The starting design was an antibody Fv that sat mainly against the C-terminal end of a phosphopantetheine-binding protein from an unclassified Nocardia. All structures were predicted, and every binding outcome was inferred from them rather than measured.

Target sequence: MTATTTKVASYITSSFARDLVGTELPGDADLHAMGIVNSLGLVRLVSWVGQEFDIPVAELDFTPDQFHTVDRIVEFIRIHTDRRP

Starting design: VH: QVQLLQSGAELVRPGASVTLSCKASGYLFIGHYIHWVKQTPVRGLDWIGAFRAYNNKKASNQKVKGRAILTADKSSSTAYMELRSLTSEDSAVYYCTRFVNYPDERVWGTGTTVTVSS VL: DVLMTQTPLSLPVSLGGQASISCRSSQSVLDDNGDTLLEWYLQKPGQSPKLLIYKASNRASGVPDRFSGSGSGTDFTLKISRVETEDLGVYYCFQGEHSPFTFGGGTKLEIK

The prefixes H: and L: mark the binder's heavy and light chains, and unprefixed residues belong to the target. Numbering is sequential along each chain.

The target's tail, Asp82 to Pro85, lay between the two chains, with Arg83 near both L:Glu39 and H:Arg106. CDR-H3 met the helix at Arg78 and Ile79, CDR-H2 covered the loop at Asp54 and Pro56, and CDR-L1 reached the N-terminal residues Thr2 to Thr4. Each step was compared with the best design so far, called the reference.

Step 1 combined L:F94Y and L:G96P in CDR-L3, where both original residues only grazed Arg83. The modelled interaction was essentially unchanged, and the starting design remained the reference. L:Pro96 rested against Arg83 while L:Phe101 lost its contact there, possibly an even exchange, and L:Tyr94 made no lasting contact.

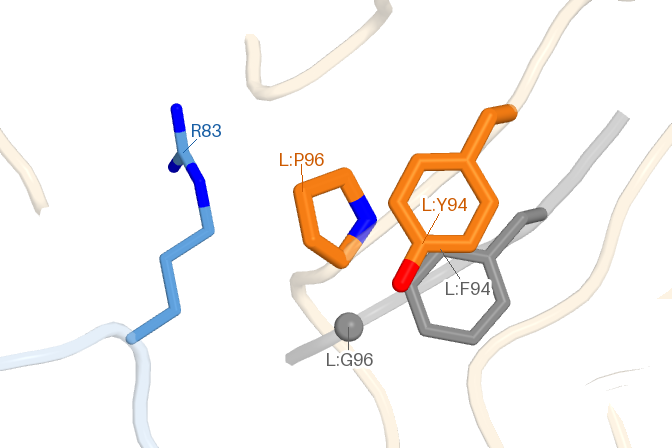
L:G96P and L:F94Y beside Arg83, with old side chains in gray, new ones in orange and target residues in blue. The close-ups each come from a single predicted structure, whose polar contacts are dashed; the text goes by what most predictions agree on, which may be fewer bonds.

Step 2 introduced H:H32N and H:A50T. The histidine had packed against Asp82 and hydrogen-bonded to it, and the alanine had touched Pro85. The variant came out behind in the prediction. It could not be placed reliably on the target, so loss of the ring and crowding near Pro85 both remained conjectures.

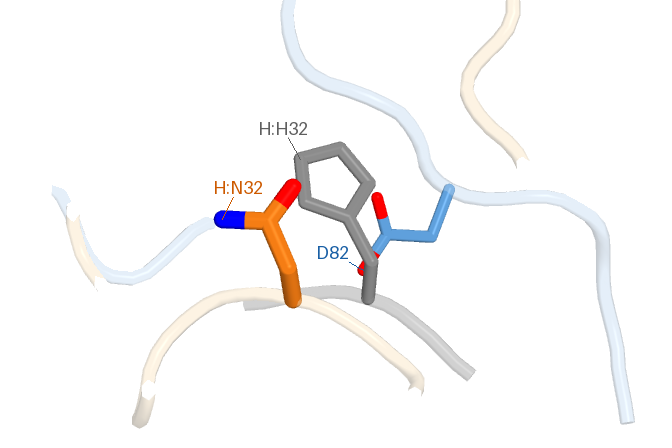
H:H32N shown with target Asp82.

Step 3 paired H:Y102L with L:S99I. The tyrosine had hydrogen-bonded to Glu75 and leaned on Arg78 and Ile79, whereas the serine scarcely reached Pro85. This design was expected to be a weaker binder. Its position on the target was uncertain, and the loss could not be assigned to either substitution.

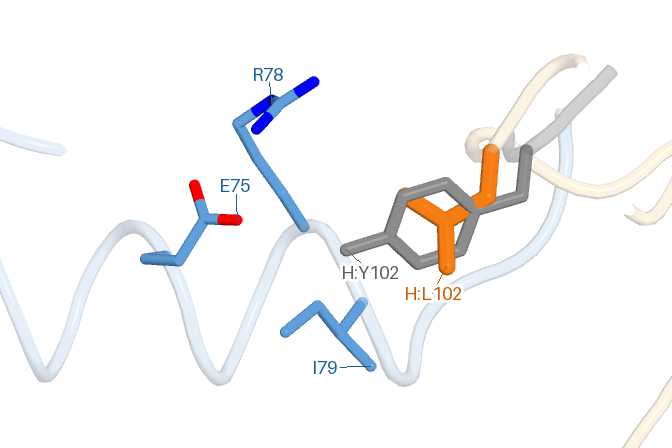
H:Y102L shown with Glu75, Arg78 and Ile79.

In step 4, H:Y102I alone replaced the same tyrosine next to Glu75, Arg78 and Ile79. The modelled interaction got stronger, and the variant became the reference. Isoleucine kept only the Ile79 contact, but H:Asn101 now packed against Arg78 and H:His32 against His80, while H:Ile30 left Glu59. A compact, branched side chain may have let its neighbours settle onto the helix, and the Glu75 hydrogen bond appeared dispensable. The earlier leucine result could have reflected its different shape or the accompanying substitution.

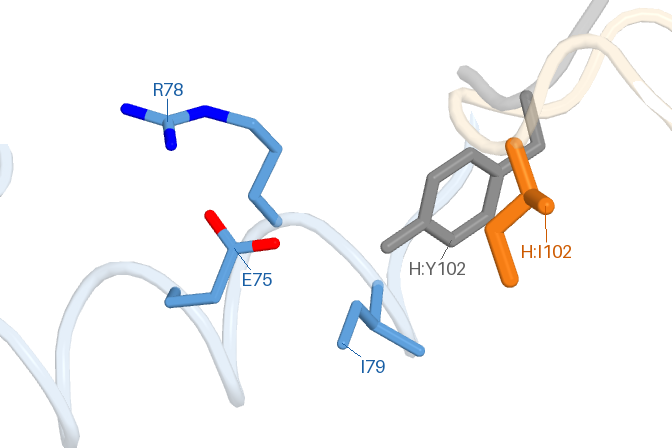
H:Y102I shown with Glu75, Arg78 and Ile79.

Step 5 made H:Y54F and H:R106F. The tyrosine had rested on Pro56, and the arginine had held its positive charge close to that of Arg83. The pair came out ahead in the prediction and was carried forward. H:Phe54 spread across Asp54, Ile55 and Pro56, H:Phe106 lay against Arg83, and L:Ser99 gained contact with Pro85. Replacing a repelling charge with an aromatic face, a good partner for arginine, plausibly helped, although the broader packing at H:54 could also have contributed.

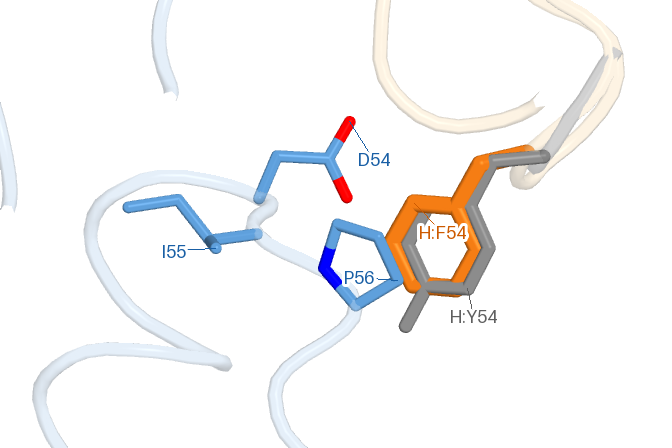
H:Y54F beside the target loop of Asp54, Ile55 and Pro56.

Step 6 tested H:V100R with L:F101W. The valine had brushed Asp82 and Arg83, and the phenylalanine had lain along Arg83, Arg84 and Pro85. The modelled interaction became much weaker. H:Arg100 formed a hydrogen bond from its backbone to Arg83 and H:Lys57 gained a salt bridge to Asp54, but the tryptophan missed Arg84 and H:Asn101 lost its hold on Arg78. The larger side chains may have crowded the tail, with added positive charge near Arg83 a further possible cost.

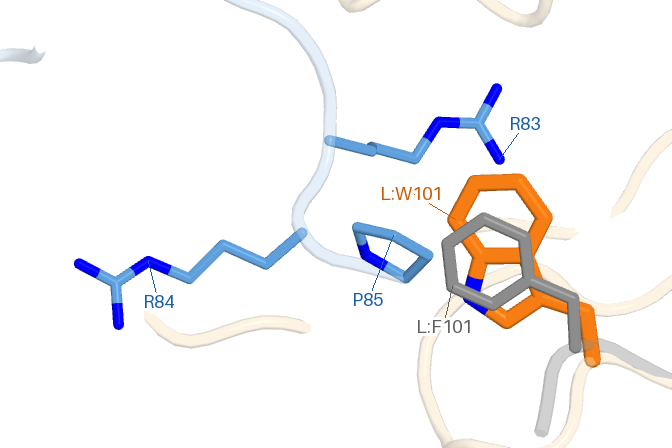
L:F101W shown with Arg83, Arg84 and Pro85.

Step 7 brought in H:F99H and L:G96D. The phenylalanine had shared a main-chain hydrogen bond with Arg83, which the glycine only skimmed. The design fell far behind in the prediction. That bond disappeared, H:His99 merely grazed Asp82, and the new aspartate formed no salt bridge. H:Phe106 also lost Arg83 and L:Asn33 its bonds to Thr4, suggesting a disturbance that spread beyond the substituted positions.

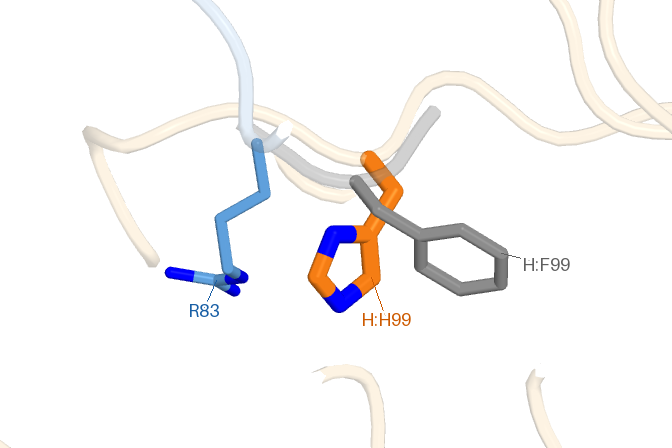
H:F99H shown with target Arg83.

In step 8, H:F106G and L:E39Q changed two partners of Arg83, the ring that lay against it and the glutamate that paired with its charge. A much weaker binder was expected. Neither new residue kept a stable target contact, and H:Asn101 came away from Arg78. Arg83 found another salt bridge with L:Glu97, which apparently could not replace the original combination of ring and acid.

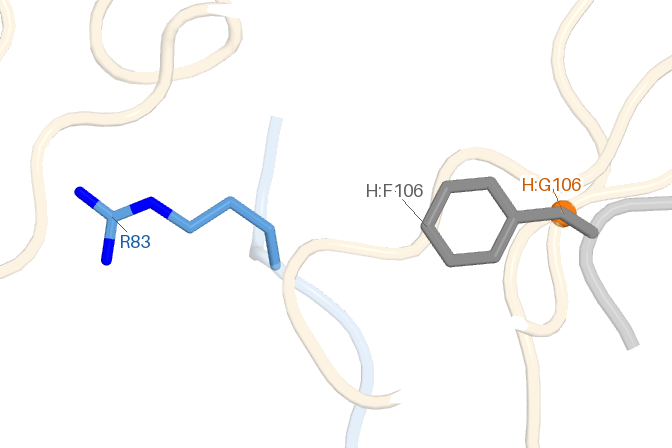
H:F106G shown with target Arg83.

Step 9 combined H:H32F and L:N33D. The histidine had contacted His80 and Asp82, hydrogen-bonding to the latter, while the asparagine had touched Thr2 and hydrogen-bonded to Ala3 and Thr4. The modelled interaction strengthened, and both substitutions entered the reference. H:Phe32 gave up the hydrogen bond but covered His80, Thr81 and Asp82, and H:Val100 settled against Asp82. L:Asp33 preserved the asparagine's contacts. Either the wider ring contact or a negative charge facing the backbone amides at the start of a helix could have explained the gain.

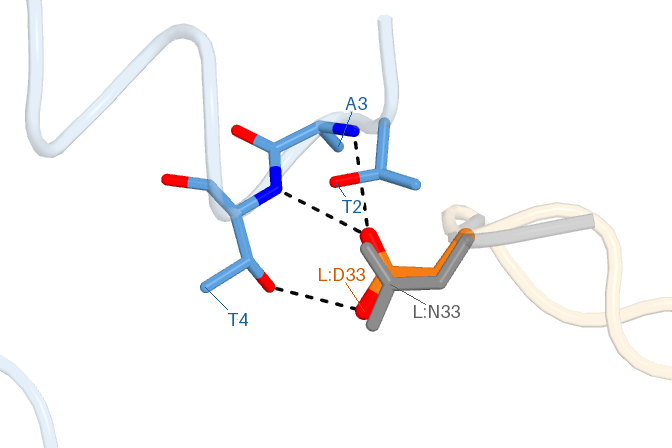
L:N33D beside Thr2, Ala3 and Thr4.

Step 10 made H:Y33E and H:R52Y. The tyrosine had packed against Asp82 and Pro85, with its backbone bonded to Asp82, and the arginine had formed a salt bridge with Asp54. The variant came out far behind in the prediction. No dependable pose emerged, but removing a ring, placing an acid near Asp82 and giving up the salt bridge were all plausible costs.

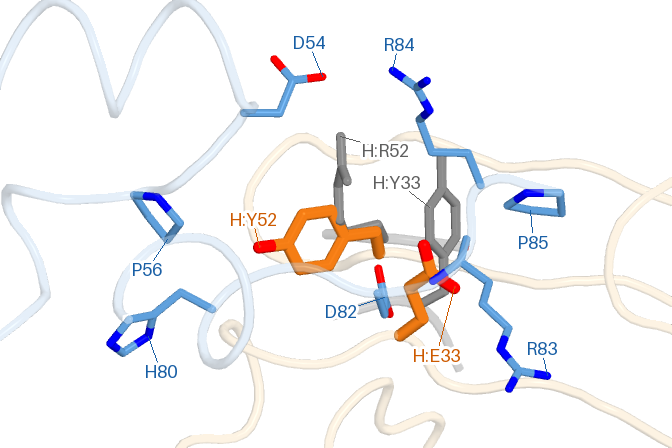
H:R52Y and H:Y33E laid onto the earlier design's pose, with target residues including Asp54, Asp82 and Pro85.

Step 11 was the single substitution H:F99E, at a residue that by then only brushed Asp82 and Arg83. The modelled interaction weakened. The glutamate did form a salt bridge with Arg83, yet H:Val100 lost Asp82 and L:Asp33 lost its bonds to Thr4. The new ion pair may not have repaid the cost of taking a carboxylate out of water close to Asp82.

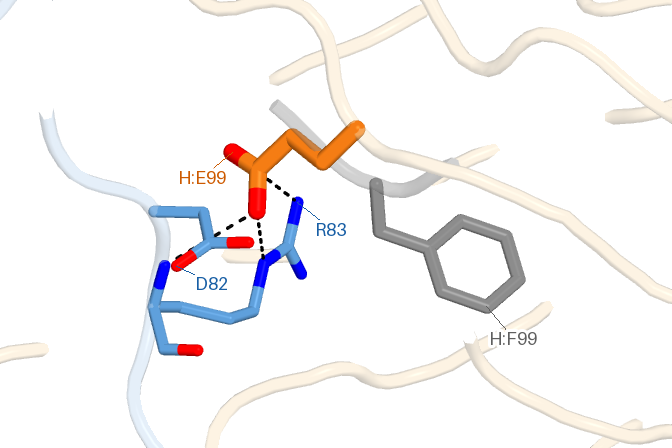
H:F99E shown with Asp82 and Arg83.

Step 12 joined H:F32Y to L:L37I. The phenylalanine had covered His80 through Asp82, and the leucine had flanked Arg83. The resulting design was expected to bind more weakly. Tyrosine kept the ring's contacts and added a hydrogen bond to the Ile79 backbone, and H:Phe99 closed on Arg83, but L:Ile37 hardly reached that arginine. Poorer packing at L:37 was a possible cause, though a penalty for the hydroxyl could not be excluded.

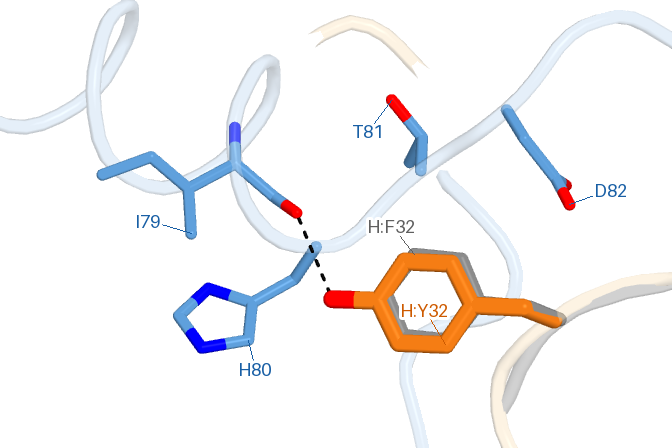
H:F32Y shown with Ile79, His80, Thr81 and Asp82.

In step 13, H:Y33I alone replaced the tyrosine that lay against Asp82 and Pro85. The predicted interaction was much weaker, and the model settled on no reliable placement. This isolated the tyrosine as important, perhaps because a short, branched side chain could not offer the tail the same broad, flat surface.

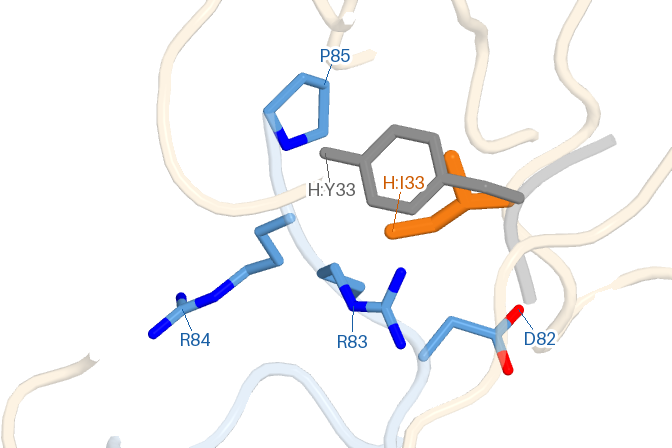
H:Y33I shown with the target tail from Asp82 to Pro85.

Step 14 introduced H:H35S and H:N55R. The histidine had touched Pro85, and the asparagine had made only marginal contact with Asp54. The variant was expected to be a stronger binder and became the reference. H:Arg55 formed a salt bridge with Asp54 and a hydrogen bond to Gln51, whereas H:Ser35 had no persistent target contact. Around the tail, H:Tyr33 shifted its packing from Asp82 to Arg84, H:Phe99 met Arg83, H:Ala50 left Pro85, and H:Arg52 came near the like charge of Arg84. The new ion pair was the most obvious explanation, but room made by the serine may also have mattered.

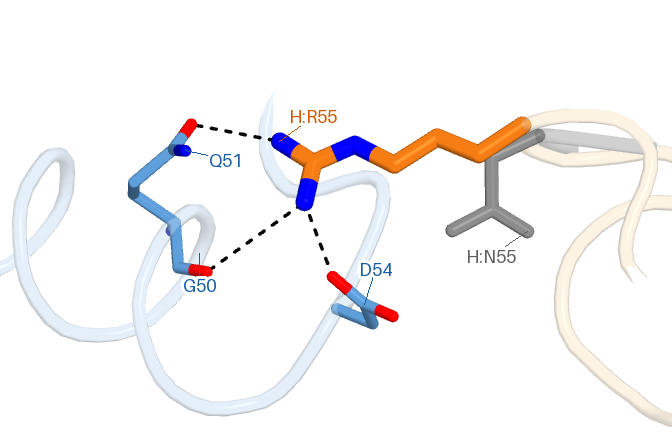
H:N55R shown with Gly50, Gln51 and Asp54.

Step 15 tested H:N101P and L:D32E. The asparagine had packed against Arg78 and hydrogen-bonded to the backbones of Arg78 and Thr81, while the aspartate had just reached Ala3. The prediction put the pair far behind. Proline touched Ile79 and kept a main-chain bond to Arg78, but could not supply the side-chain bonds, and L:Glu32 made no consistent contact. H:Leu28 lost Glu59 and H:Trp47 lost Pro85. New salt bridges from H:Lys74 to Glu59 and H:Asp104 to Arg83 did not compensate, consistent with the asparagine anchoring the end of the helix.

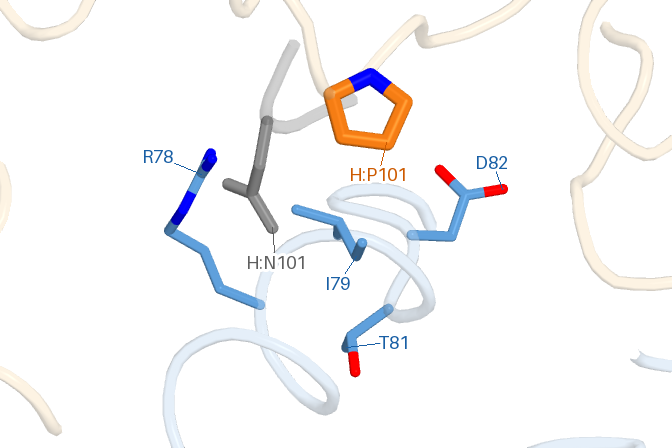
H:N101P shown with Arg78, Ile79, Thr81 and Asp82.

Step 16 applied L:F94V to a ring in only glancing contact with Arg83. The design came out behind in the prediction. Valine did not engage the target, H:Tyr33 moved its packing back from Arg84 to Asp82, and H:Ala50 regained Pro85. These contacts did not explain the loss. Since tyrosine had been tolerated here alongside L:G96P, an aromatic ring may have supported the binding site from within.

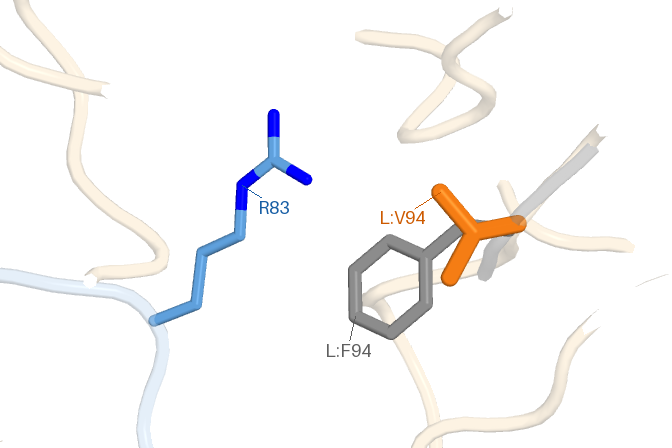
L:F94V shown with target Arg83.

The best design overall was the reference from step 14, carrying H:H32F, H:H35S, H:Y54F, H:N55R, H:Y102I, H:R106F and L:N33D. It had a confidently predicted interface and was expected to be a much stronger binder than the starting design.

Final design: VH: QVQLLQSGAELVRPGASVTLSCKASGYLFIGFYISWVKQTPVRGLDWIGAFRAFRNKKASNQKVKGRAILTADKSSSTAYMELRSLTSEDSAVYYCTRFVNIPDEFVWGTGTTVTVSS VL: DVLMTQTPLSLPVSLGGQASISCRSSQSVLDDDGDTLLEWYLQKPGQSPKLLIYKASNRASGVPDRFSGSGSGTDFTLKISRVETEDLGVYYCFQGEHSPFTFGGGTKLEIK

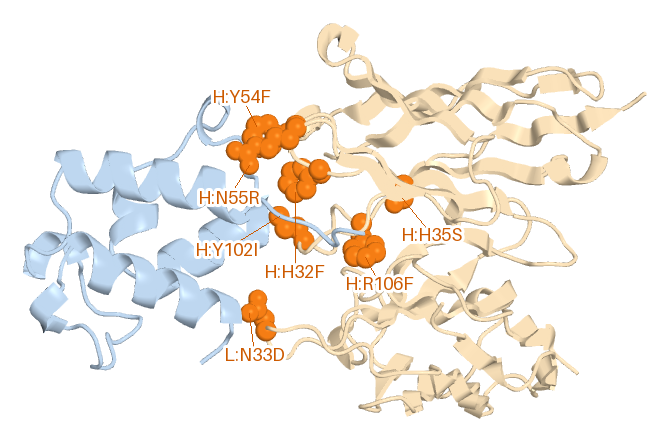
The whole final complex, with the target in pale blue, the binder in pale orange and side chains that differ from the start as orange spheres.

The predictions favored a binder that enclosed the target's tail with aromatic side chains and well-placed charge. H:Tyr33 against Arg84 and Pro85 had the clearest individual support. Arg83 was best accommodated by H:Phe99, H:Phe106, L:Leu37 and L:Phe101, with L:Glu39 as its counter-charge and a ring retained at L:94. Along the preceding helix, the preferred set was isoleucine at H:102, a hydrogen-bonding asparagine at H:101 and phenylalanine at H:32. The Asp54 loop suited arginines at H:52 and H:55 with phenylalanine at H:54, and the N-terminus suited a short hydrogen-bond acceptor such as L:Asp33. Many of these preferences rested on paired substitutions and were correspondingly less certain.

The predictions disfavored removing the rings at H:33, H:99 and H:106, adding bulk and positive charge together beside Arg83, and giving up the side-chain hydrogen bonds of H:Asn101. An extra salt bridge to Arg83 brought no predicted gain when established contacts were lost with it.